# Shaping a minibinder against 6-carboxy-5,6,7,8-tetrahydropterin synthase

The surface this binder covered combined a short helix, pieces of strand and several histidine-bearing loops. It belongs to 6-carboxy-5,6,7,8-tetrahydropterin synthase from Bacillales, and the sequence shown may be one domain of that protein.

Target sequence: MKNEVSVCKIFQFDAAHQLIGHNGKCANVHGHTYKLEVVIRGKAYGPEDVSNEGFVMDFSDLKKIVNEVIIDKFDHAFLAAGNEPVLQTLESTGSKICIVGCRTTAENMSKYICFELIKANLPVWSIKLWETPTSWVEVFASDIDHKGPFYVQSGVCDYE

Starting 70-residue binder: QPELSLIEQLEVIGNLIDSIAYFNPEKIERFADEAEAPVYNGDEGFDDEEAARILELVEEVREKLRRKQQ

The two are predicted to dock like this:
Amino acid sequence: MKNEVSVCKIFQFDAAHQLIGHNGKCANVHGHTYKLEVVIRGKAYGPEDVSNEGFVMDFSDLKKIVNEVIIDKFDHAFLAAGNEPVLQTLESTGSKICIVGCRTTAENMSKYICFELIKANLPVWSIKLWETPTSWVEVFASDIDHKGPFYVQSGVCDYE
Amino acid sequence: QPELSLIEQLEVIGNLIDSIAYFNPEKIERFADEAEAPVYNGDEGFDDEEAARILELVEEVREKLRRKQQ
């Protein structure tokens, strides 16, 4: 696209989750430090907007939106599909719980994050979510349908 | 939705403490006390294996909680 540029800001949050029925270490409640890369794309402002000239978006504004929509909700939370038997126990512990409505795989979380940022009117190009220092998922805004995730019987979400 | 047994609940709480999610230490201490009391009082009818496991998990939860609060 002519005269467009991509800009990226990196975020971090700590969250716990459980993948019920998974064969492996993810079947128990456990946590990760996630790294989130948000790429937005657009034209830089021209001289007609002196305050914003040369920017696609002020990085402080990008930070505020992503923090409010994603980071502040997820950080130090148990991220839940909403069908986990553990939720009653977690409520009794005073834990921060965030219901995302789908099984909390990195793939589904990435789709959820991308959808929520698009809904917040960010010109998202892509996001990349690192579950570990060596493992990441990338989602492109063009692959996100306008419908959000919904819970299915198996606990797998499909974005349409 | 299915309910967790007391043993399963104690295991969840132990894993939660080791995770990164926020929790209320006073509520966990109360849960541990309430889980332990019926074992000593005999009120719930736990067999010897269940009772031993509950006490083990209660102590494990308390130890994890102490480490997190340092």
């Amino acid at each position: 696209m002519k005269n467009e540029v991509s800009v990226c800001k990196i975020f971090q949050f700590d969250a716990a989750h459980q993948l019920i029925g998974h064969n492996g270490k993810c079947a128990n409640v456990h946590g990760h430090t996630y790294k989130l890369e948000v790429v937005i794309r657009g034209k830089a402002y021209g001289p007609e907007d002196v305050s914003n000239e040369g920017f696609v978006m002020d990085f402080s504004d990008l930070k505020k939106i992503v923090n409010e929509v994603i980071i502040d909700k997820f950080d130090h939370a148990f991220l839940a599909a909403g069908n986990e038997p553990v939720l009653q126990t977690l409520e009794s512990t005073g834990s921060k719980i965030c219901i995302v409505g789908c099984r909390t795989t990195a793939e589904n979380m990435s789709k959820y994050i991308c959808f929520e940022l698009i809904k917040a009117n960010l010109p998202v190009w892509s996001i990349k979510l690192w579950e570990t220092p060596t493992s990441w998922v990338e989602v492109f805004a063009s692959d996100i349908d306008h419908k959000g995730p919904f819970y299915v019987q198996s606990g797998v979400c499909d974005y349409e | 939705q299915p309910e967790l047994s007391l043993i399963e609940q104690l295991e969840v709480i132990g894993n939660l403490i080791d995770s990164i999610a926020y929790f209320n230490p006073e509520k966990i201490e109360r849960f541990a006390d309430e889980a332990e009391a019926p074992v000593y009082n005999g009120d719930e009818g736990f067999d010897d294996e269940e009772a031993a496991r509950i006490l083990e998990l209660v102590e494990e939860v308390r130890e994890k909680l102490r480490r997190k609060q340092q």

The binder's first helix lay against target Val86, Thr89, Leu90 and Thr93. The loop after it ran past target Asp14, His30 and His76, and the second helix returned to Thr93. All structures and binding outcomes here were computed, and none was measured. Each mutant was built on, and compared with, the best design so far, called the reference.

## 1. Ser19 to Thr and Ile20 to Pro

In the binder's loop, Ser19 rested on target His30, and Ile20 on target Asp14 and His32. With both mutations, predicted binding was greatly improved, and this mutant became the reference.

Thr19 kept His30 and added target Ala16 and Gly31, while Pro20 held only Asp14. Threonine's extra methyl may have filled a gap, and proline may have stiffened the loop, but their contributions could not be separated.

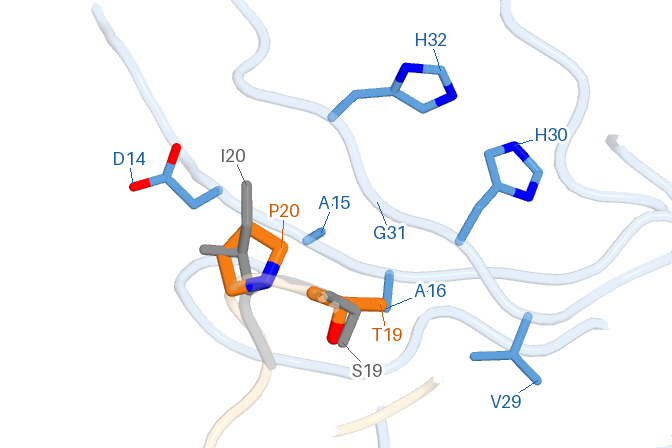
Ser19 to Thr and Ile20 to Pro near target Asp14, Ala16 and His30, with old side chains gray, new ones orange and target residues blue. The close-ups each come from a single predicted structure, whose polar contacts are dashed; the text goes by what most predictions agree on, which may be fewer bonds.

## 2. Ile13 to Thr and Ile28 to Leu

Binder Ile13, in the first helix, lay on target Thr89 and Thr93, and Ile28 met Thr93 from the second helix. The mutant ranked worse.

Thr13 only grazed the two threonines, and Leu28 found no lasting partner. Binder Gln9 and Leu16 also lost contact with Thr89 and Thr93, respectively. Thinner nonpolar cover over the target helix was the likely cost, though either mutation could have been responsible.

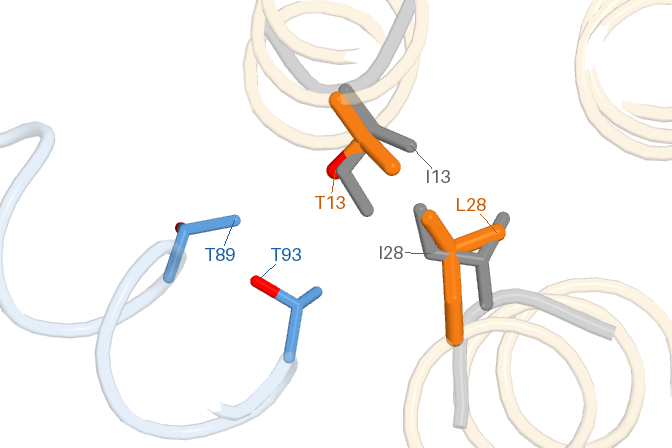
Ile13 to Thr and Ile28 to Leu beside target Thr89 and Thr93.

## 3. Gln9 to Arg and Val12 to Glu

On the binder's first helix, Gln9 touched target Thr89, and Val12 touched Val86 and Thr89. Predicted binding was reduced.

Arg9 stayed on Thr89. Glu12 left it, kept Val86 and hydrogen bonded to target Gln18 and the Val29 backbone. Those bonds may not have repaid the cost of drawing a charge out of water and against two valines, although Arg9 could also have contributed.

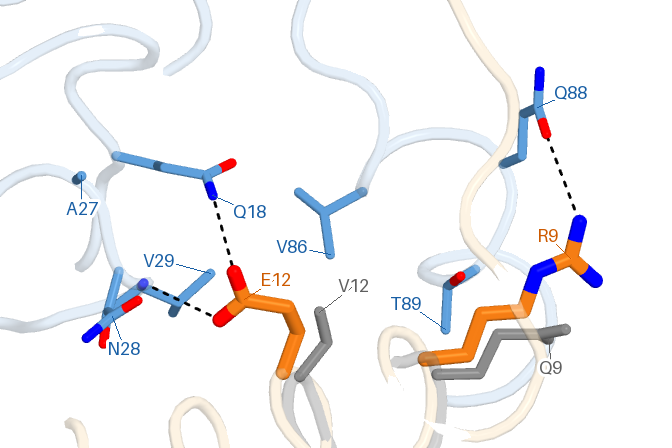
Gln9 to Arg and Val12 to Glu with target Gln18, Val29, Val86 and Thr89.

## 4. Leu4 to Ile

Leu4, in the binder's opening loop, leaned on target Pro85 and Val86. Its isomer ranked about the same, so leucine stayed.

Ile4 retained only Val86, and binder Val12 traded target Thr89 for Leu90. This edge apparently tolerated either nonpolar shape.

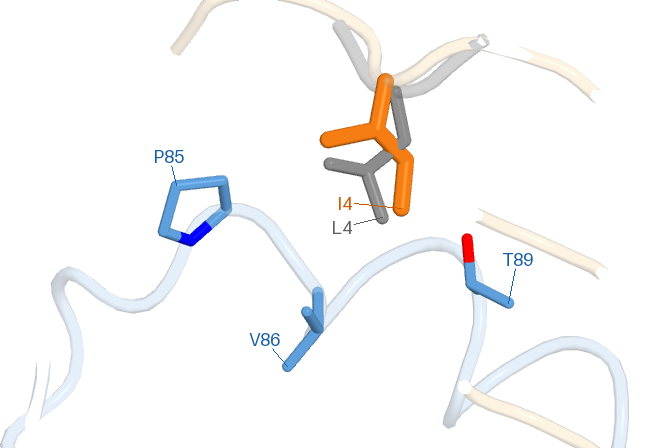
Leu4 to Ile near target Pro85, Val86 and Thr89.

## 5. Val12 to Trp and Tyr22 to Lys

Binder Val12 sat on target Val86 and Thr89. Tyr22, in the loop, lay against target His76 and Lys96 and made backbone hydrogen bonds with His76 and Ser95. This pair ranked far worse.

Trp12 spread onto target Val29, Phe78 and Leu90 and hydrogen bonded to Gln18. Lys22 kept the backbone bonds but lost Lys96. The indole may have been too bulky, or the new lysine unwelcome near another positive charge. Either way, wider contact at position 12 did not rescue the mutant.

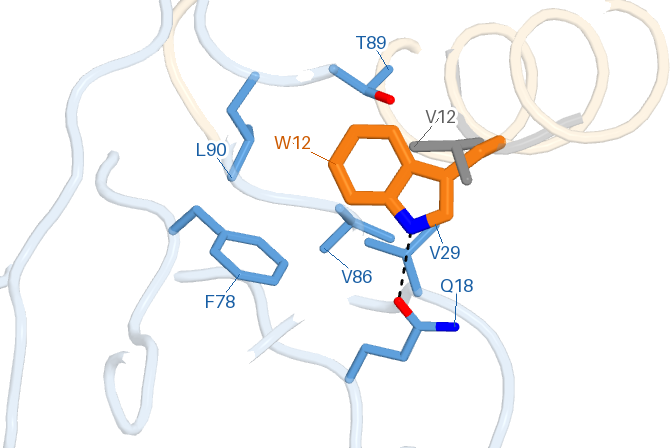
Val12 to Trp among target Gln18, Val29, Phe78, Val86, Thr89 and Leu90.

## 6. Glu3 to Lys

Glu3, near the binder's N-terminus, had no persistent partner on the target. Reversing its charge left predicted binding essentially unchanged, and the mutation was not kept.

Lys3 made no stable contact either, which probably explains the indifference.

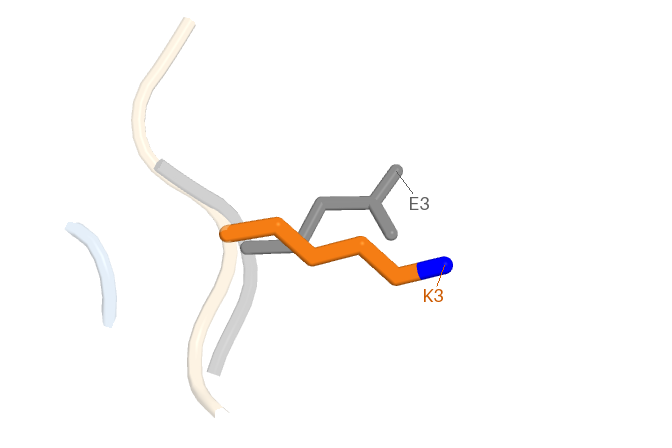
Glu3 to Lys, with no target residue near enough to be drawn.

## 7. Ala21 to Val

From the binder's loop, Ala21 only brushed target Ala16, His76, Ala77 and Phe78. Valine ranked better and joined Thr19 and Pro20 in the new reference.

Val21 settled against Ala16, Ala77 and Phe78, suggesting that its two extra methyl groups filled a nonpolar hollow. Binder Pro20 also reached target Ala15, and Tyr22 gained a backbone hydrogen bond with target Lys96. These gains seemingly outweighed contacts lost by binder Asn15, Leu16 and Thr19.

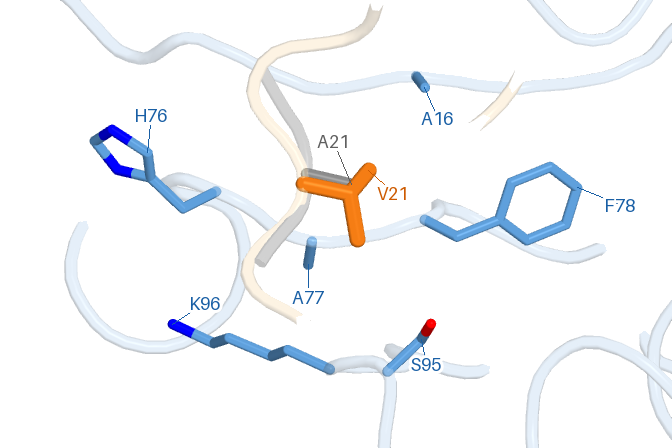
Ala21 to Val beside target Ala16, His76, Ala77 and Phe78.

## 8. Ile28 to His

Binder Ile28 pressed on target Thr93 from the second helix. With histidine there, predicted binding was sharply reduced.

The mutant could not be placed reliably on the target, so its contacts offered no explanation. A flat, polar ring may be a poor substitute for a branched hydrocarbon here.

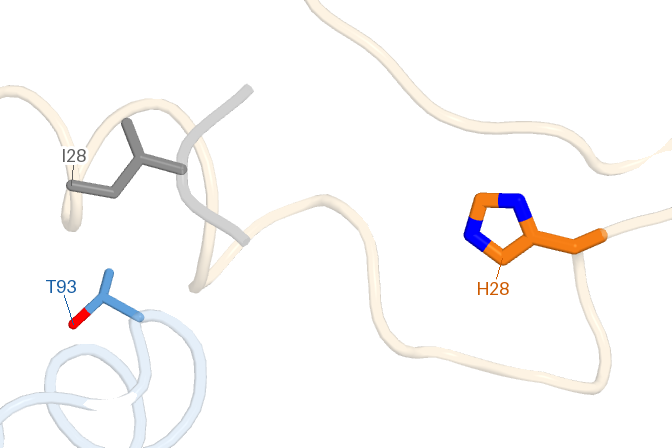
Ile28 to His near target Thr93, with the mutant laid onto the reference pose.

## 9. Phe23 to Asn

Phe23, in the binder's loop, merely skimmed target Thr93, Gly94 and Ser95. The asparagine mutant ranked far worse.

No trustworthy binding arrangement emerged. Since the ring had touched the target so lightly, it may have mattered mainly by supporting the binder's own loop.

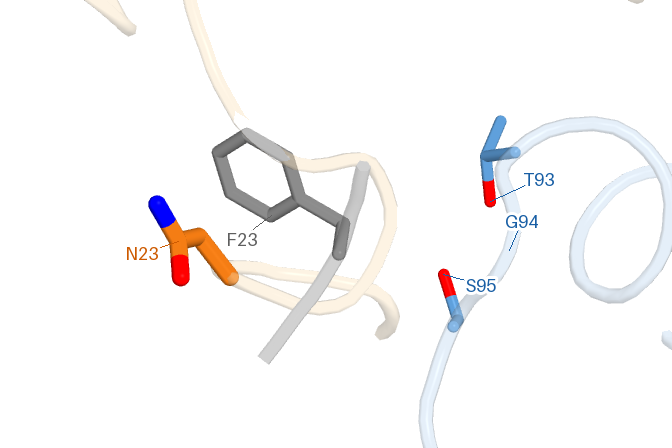
Phe23 to Asn near target Thr93, Gly94 and Ser95, with the mutant overlaid on the reference pose.

## 10. Asn24 to Lys and Lys27 to Asn

Binder Asn24, in the loop, shared a backbone hydrogen bond with target Thr93. Lys27, in the second helix, lay on target Ser92 and Thr93. Exchanging the two residues strongly reduced predicted binding.

The backbone bond survived and Asn27 still touched Thr93, but the binder shifted. Its Pro20 lost target Ala15, and Val21 lost target Ala77 and Phe78. Asparagine often caps the start of a helix, so removing Asn24 may have disturbed the loop, though this pair alone could not show that.

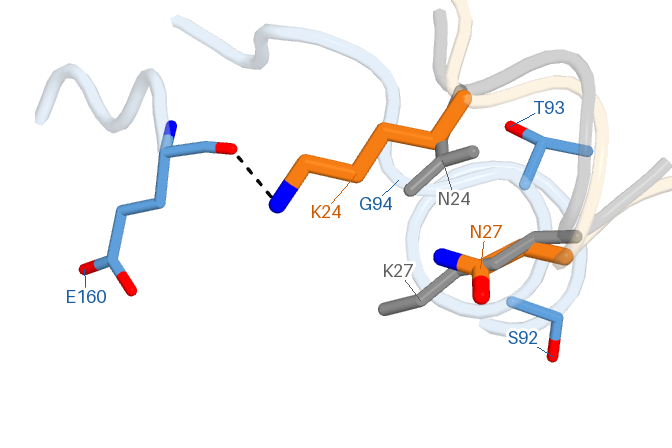
Asn24 to Lys and Lys27 to Asn with target Ser92, Thr93, Gly94 and Glu160.

## 11. Lys27 to Asn

Here binder Lys27, the neighbor of target Ser92 and Thr93, was replaced alone. The ranking hardly moved, and the reference stood.

Asn27 remained on Thr93 and hydrogen bonded to the Ser92 backbone. The previous mutant's drop therefore probably came from Asn24 to Lys, by itself or in combination.

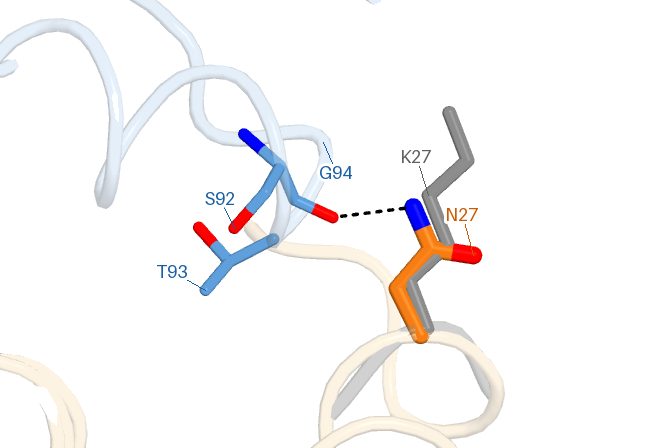
Lys27 to Asn beside target Ser92, Thr93 and Gly94.

## 12. Phe23 to Tyr

This mutation added a hydroxyl to the binder ring that skirted target Thr93, Gly94 and Ser95. Predicted binding was about unchanged, so phenylalanine remained.

Tyr23 made firmer contact with Ser95, to no evident benefit. Set beside the asparagine result, this suggested that the aromatic ring was the useful feature.

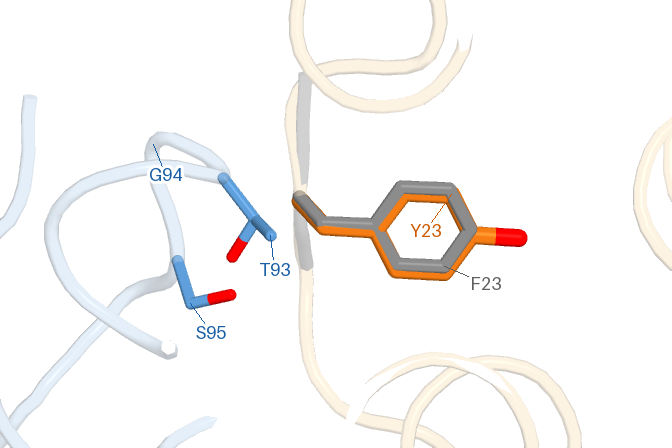
Phe23 to Tyr beside target Thr93, Gly94 and Ser95.

## 13. Ile28 to Pro

Proline replaced the binder isoleucine that rested on target Thr93. The mutant ranked far worse.

Its position on the target was uncertain. Proline lacks a backbone NH and may have distorted the second helix. Histidine had also fared badly, and leucine had lost the Thr93 contact in a double mutant, so isoleucine's particular shape probably mattered too.

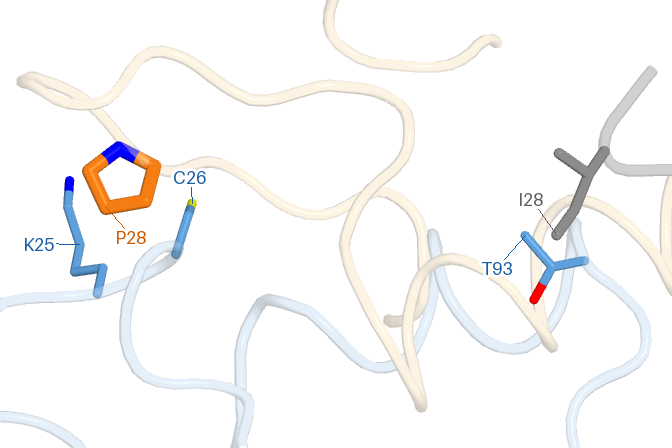
Ile28 to Pro with target Lys25, Cys26 and Thr93, the mutant superimposed on the reference pose.

## 14. Gln1 to Gly

The binder's first residue made only glancing contact with target Asn83. Removing its side chain made no real difference to the ranking, and Gln1 was retained.

Gly1 had no regular partner, consistent with a loose terminus that contributed little.

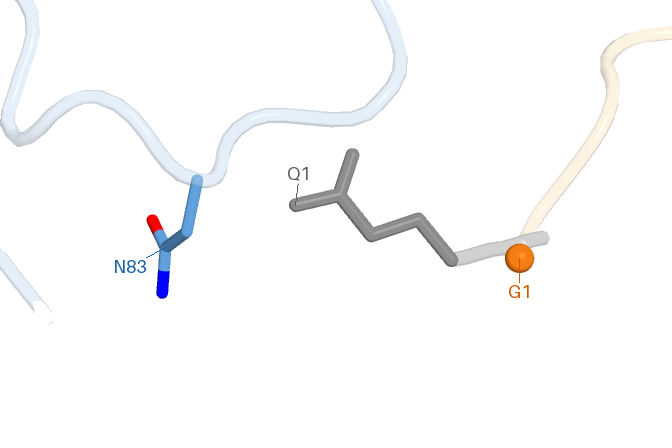
Gln1 to Gly near target Asn83.

## 15. Phe23 to Arg

Arginine took the place of the binder ring at the fringe of target Thr93, Gly94 and Ser95. Predicted binding was heavily reduced.

As with asparagine, no dependable placement was found. Small polar and long charged side chains had both ranked far below the aromatics, suggesting that bulk alone could not replace the ring.

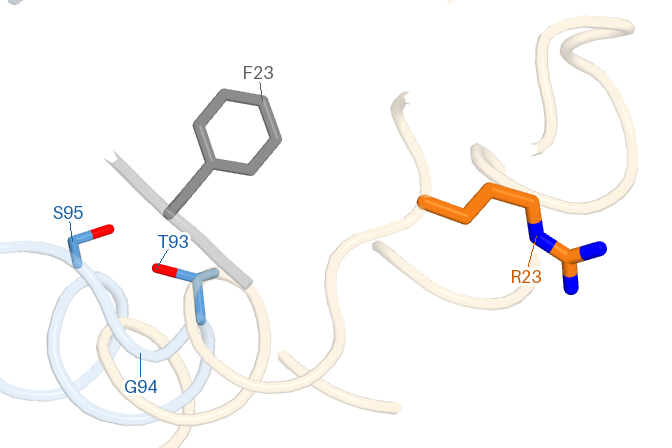
Phe23 to Arg near target Thr93, Gly94 and Ser95, with the mutant laid over the reference pose.

## 16. Asn15 to Gln and Lys27 to Ile

Asn15, in the binder's first helix, lightly touched target Ala27, Asn28 and Val29, while binder Lys27 met target Ser92 and Thr93. Together the mutations ranked worse.

Gln15 lay against Asn28 and Val29 and hydrogen bonded to the Val29 backbone. Ile27 kept only Thr93. Meanwhile, binder Tyr22 lost its backbone bonds with target His76 and Lys96, gaining one with Ser95. That loop rearrangement may have outweighed the new contacts, but it could not be assigned to either mutation.

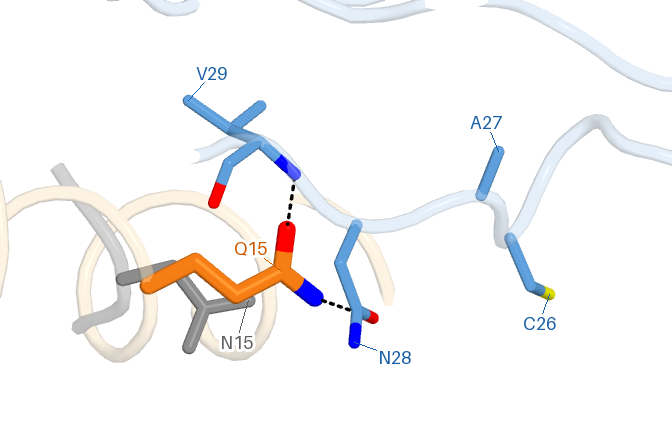
Asn15 to Gln with target Cys26, Ala27, Asn28 and Val29.

## What this target wants from a binder

The best design was mutant 7, carrying Ser19 to Thr, Ile20 to Pro and Ala21 to Val. It ranked far better than the start, with a confidently predicted interface.

Final sequence: QPELSLIEQLEVIGNLIDTPVYFNPEKIERFADEAEAPVYNGDEGFDDEEAARILELVEEVREKLRRKQQ

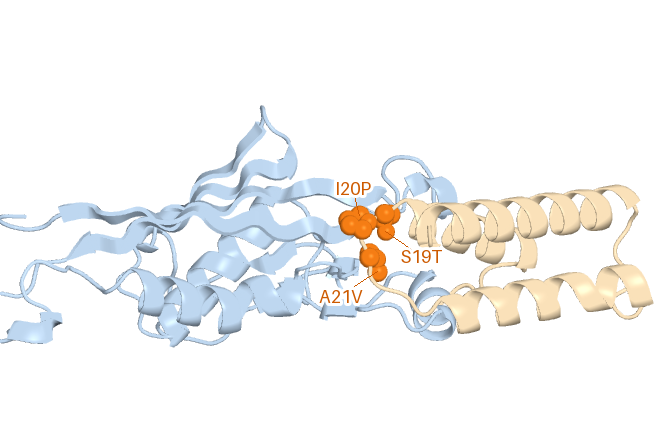
The final complex, with the target pale blue, the binder pale orange and side chains that differ from the start as orange spheres.

The predictions favored a closely fitted binder loop. Thr19 and Pro20, supported only as a pair, covered target Asp14, Ala15, Ala16 and His30. A small branched hydrocarbon, Val21, suited target Ala16, Ala77 and Phe78. Binder Tyr22 tied its backbone to target His76 and Lys96, and Asn24 did the same with Thr93. Position 23 needed an aromatic ring among the residues tried, despite its light contact.

Along the target helix from Val86 to Thr93, the favored designs kept aliphatic side chains at binder Val12, Ile13, Leu16 and Ile28, with Gln9 hydrogen bonding to target Thr89. Binder positions 1, 3, 4 and 27 each tolerated a single substitution without gain.

The predictions argued against Asn or Arg at binder position 23, His or Pro at 28, and probably Lys at 24. Evidence from double mutants also cautioned against charge or great bulk at 12, Thr at 13 and Lys at 22. New hydrogen bonds were no guarantee of better predicted binding, and both improvements came from modest changes to the loop at positions 19 to 21.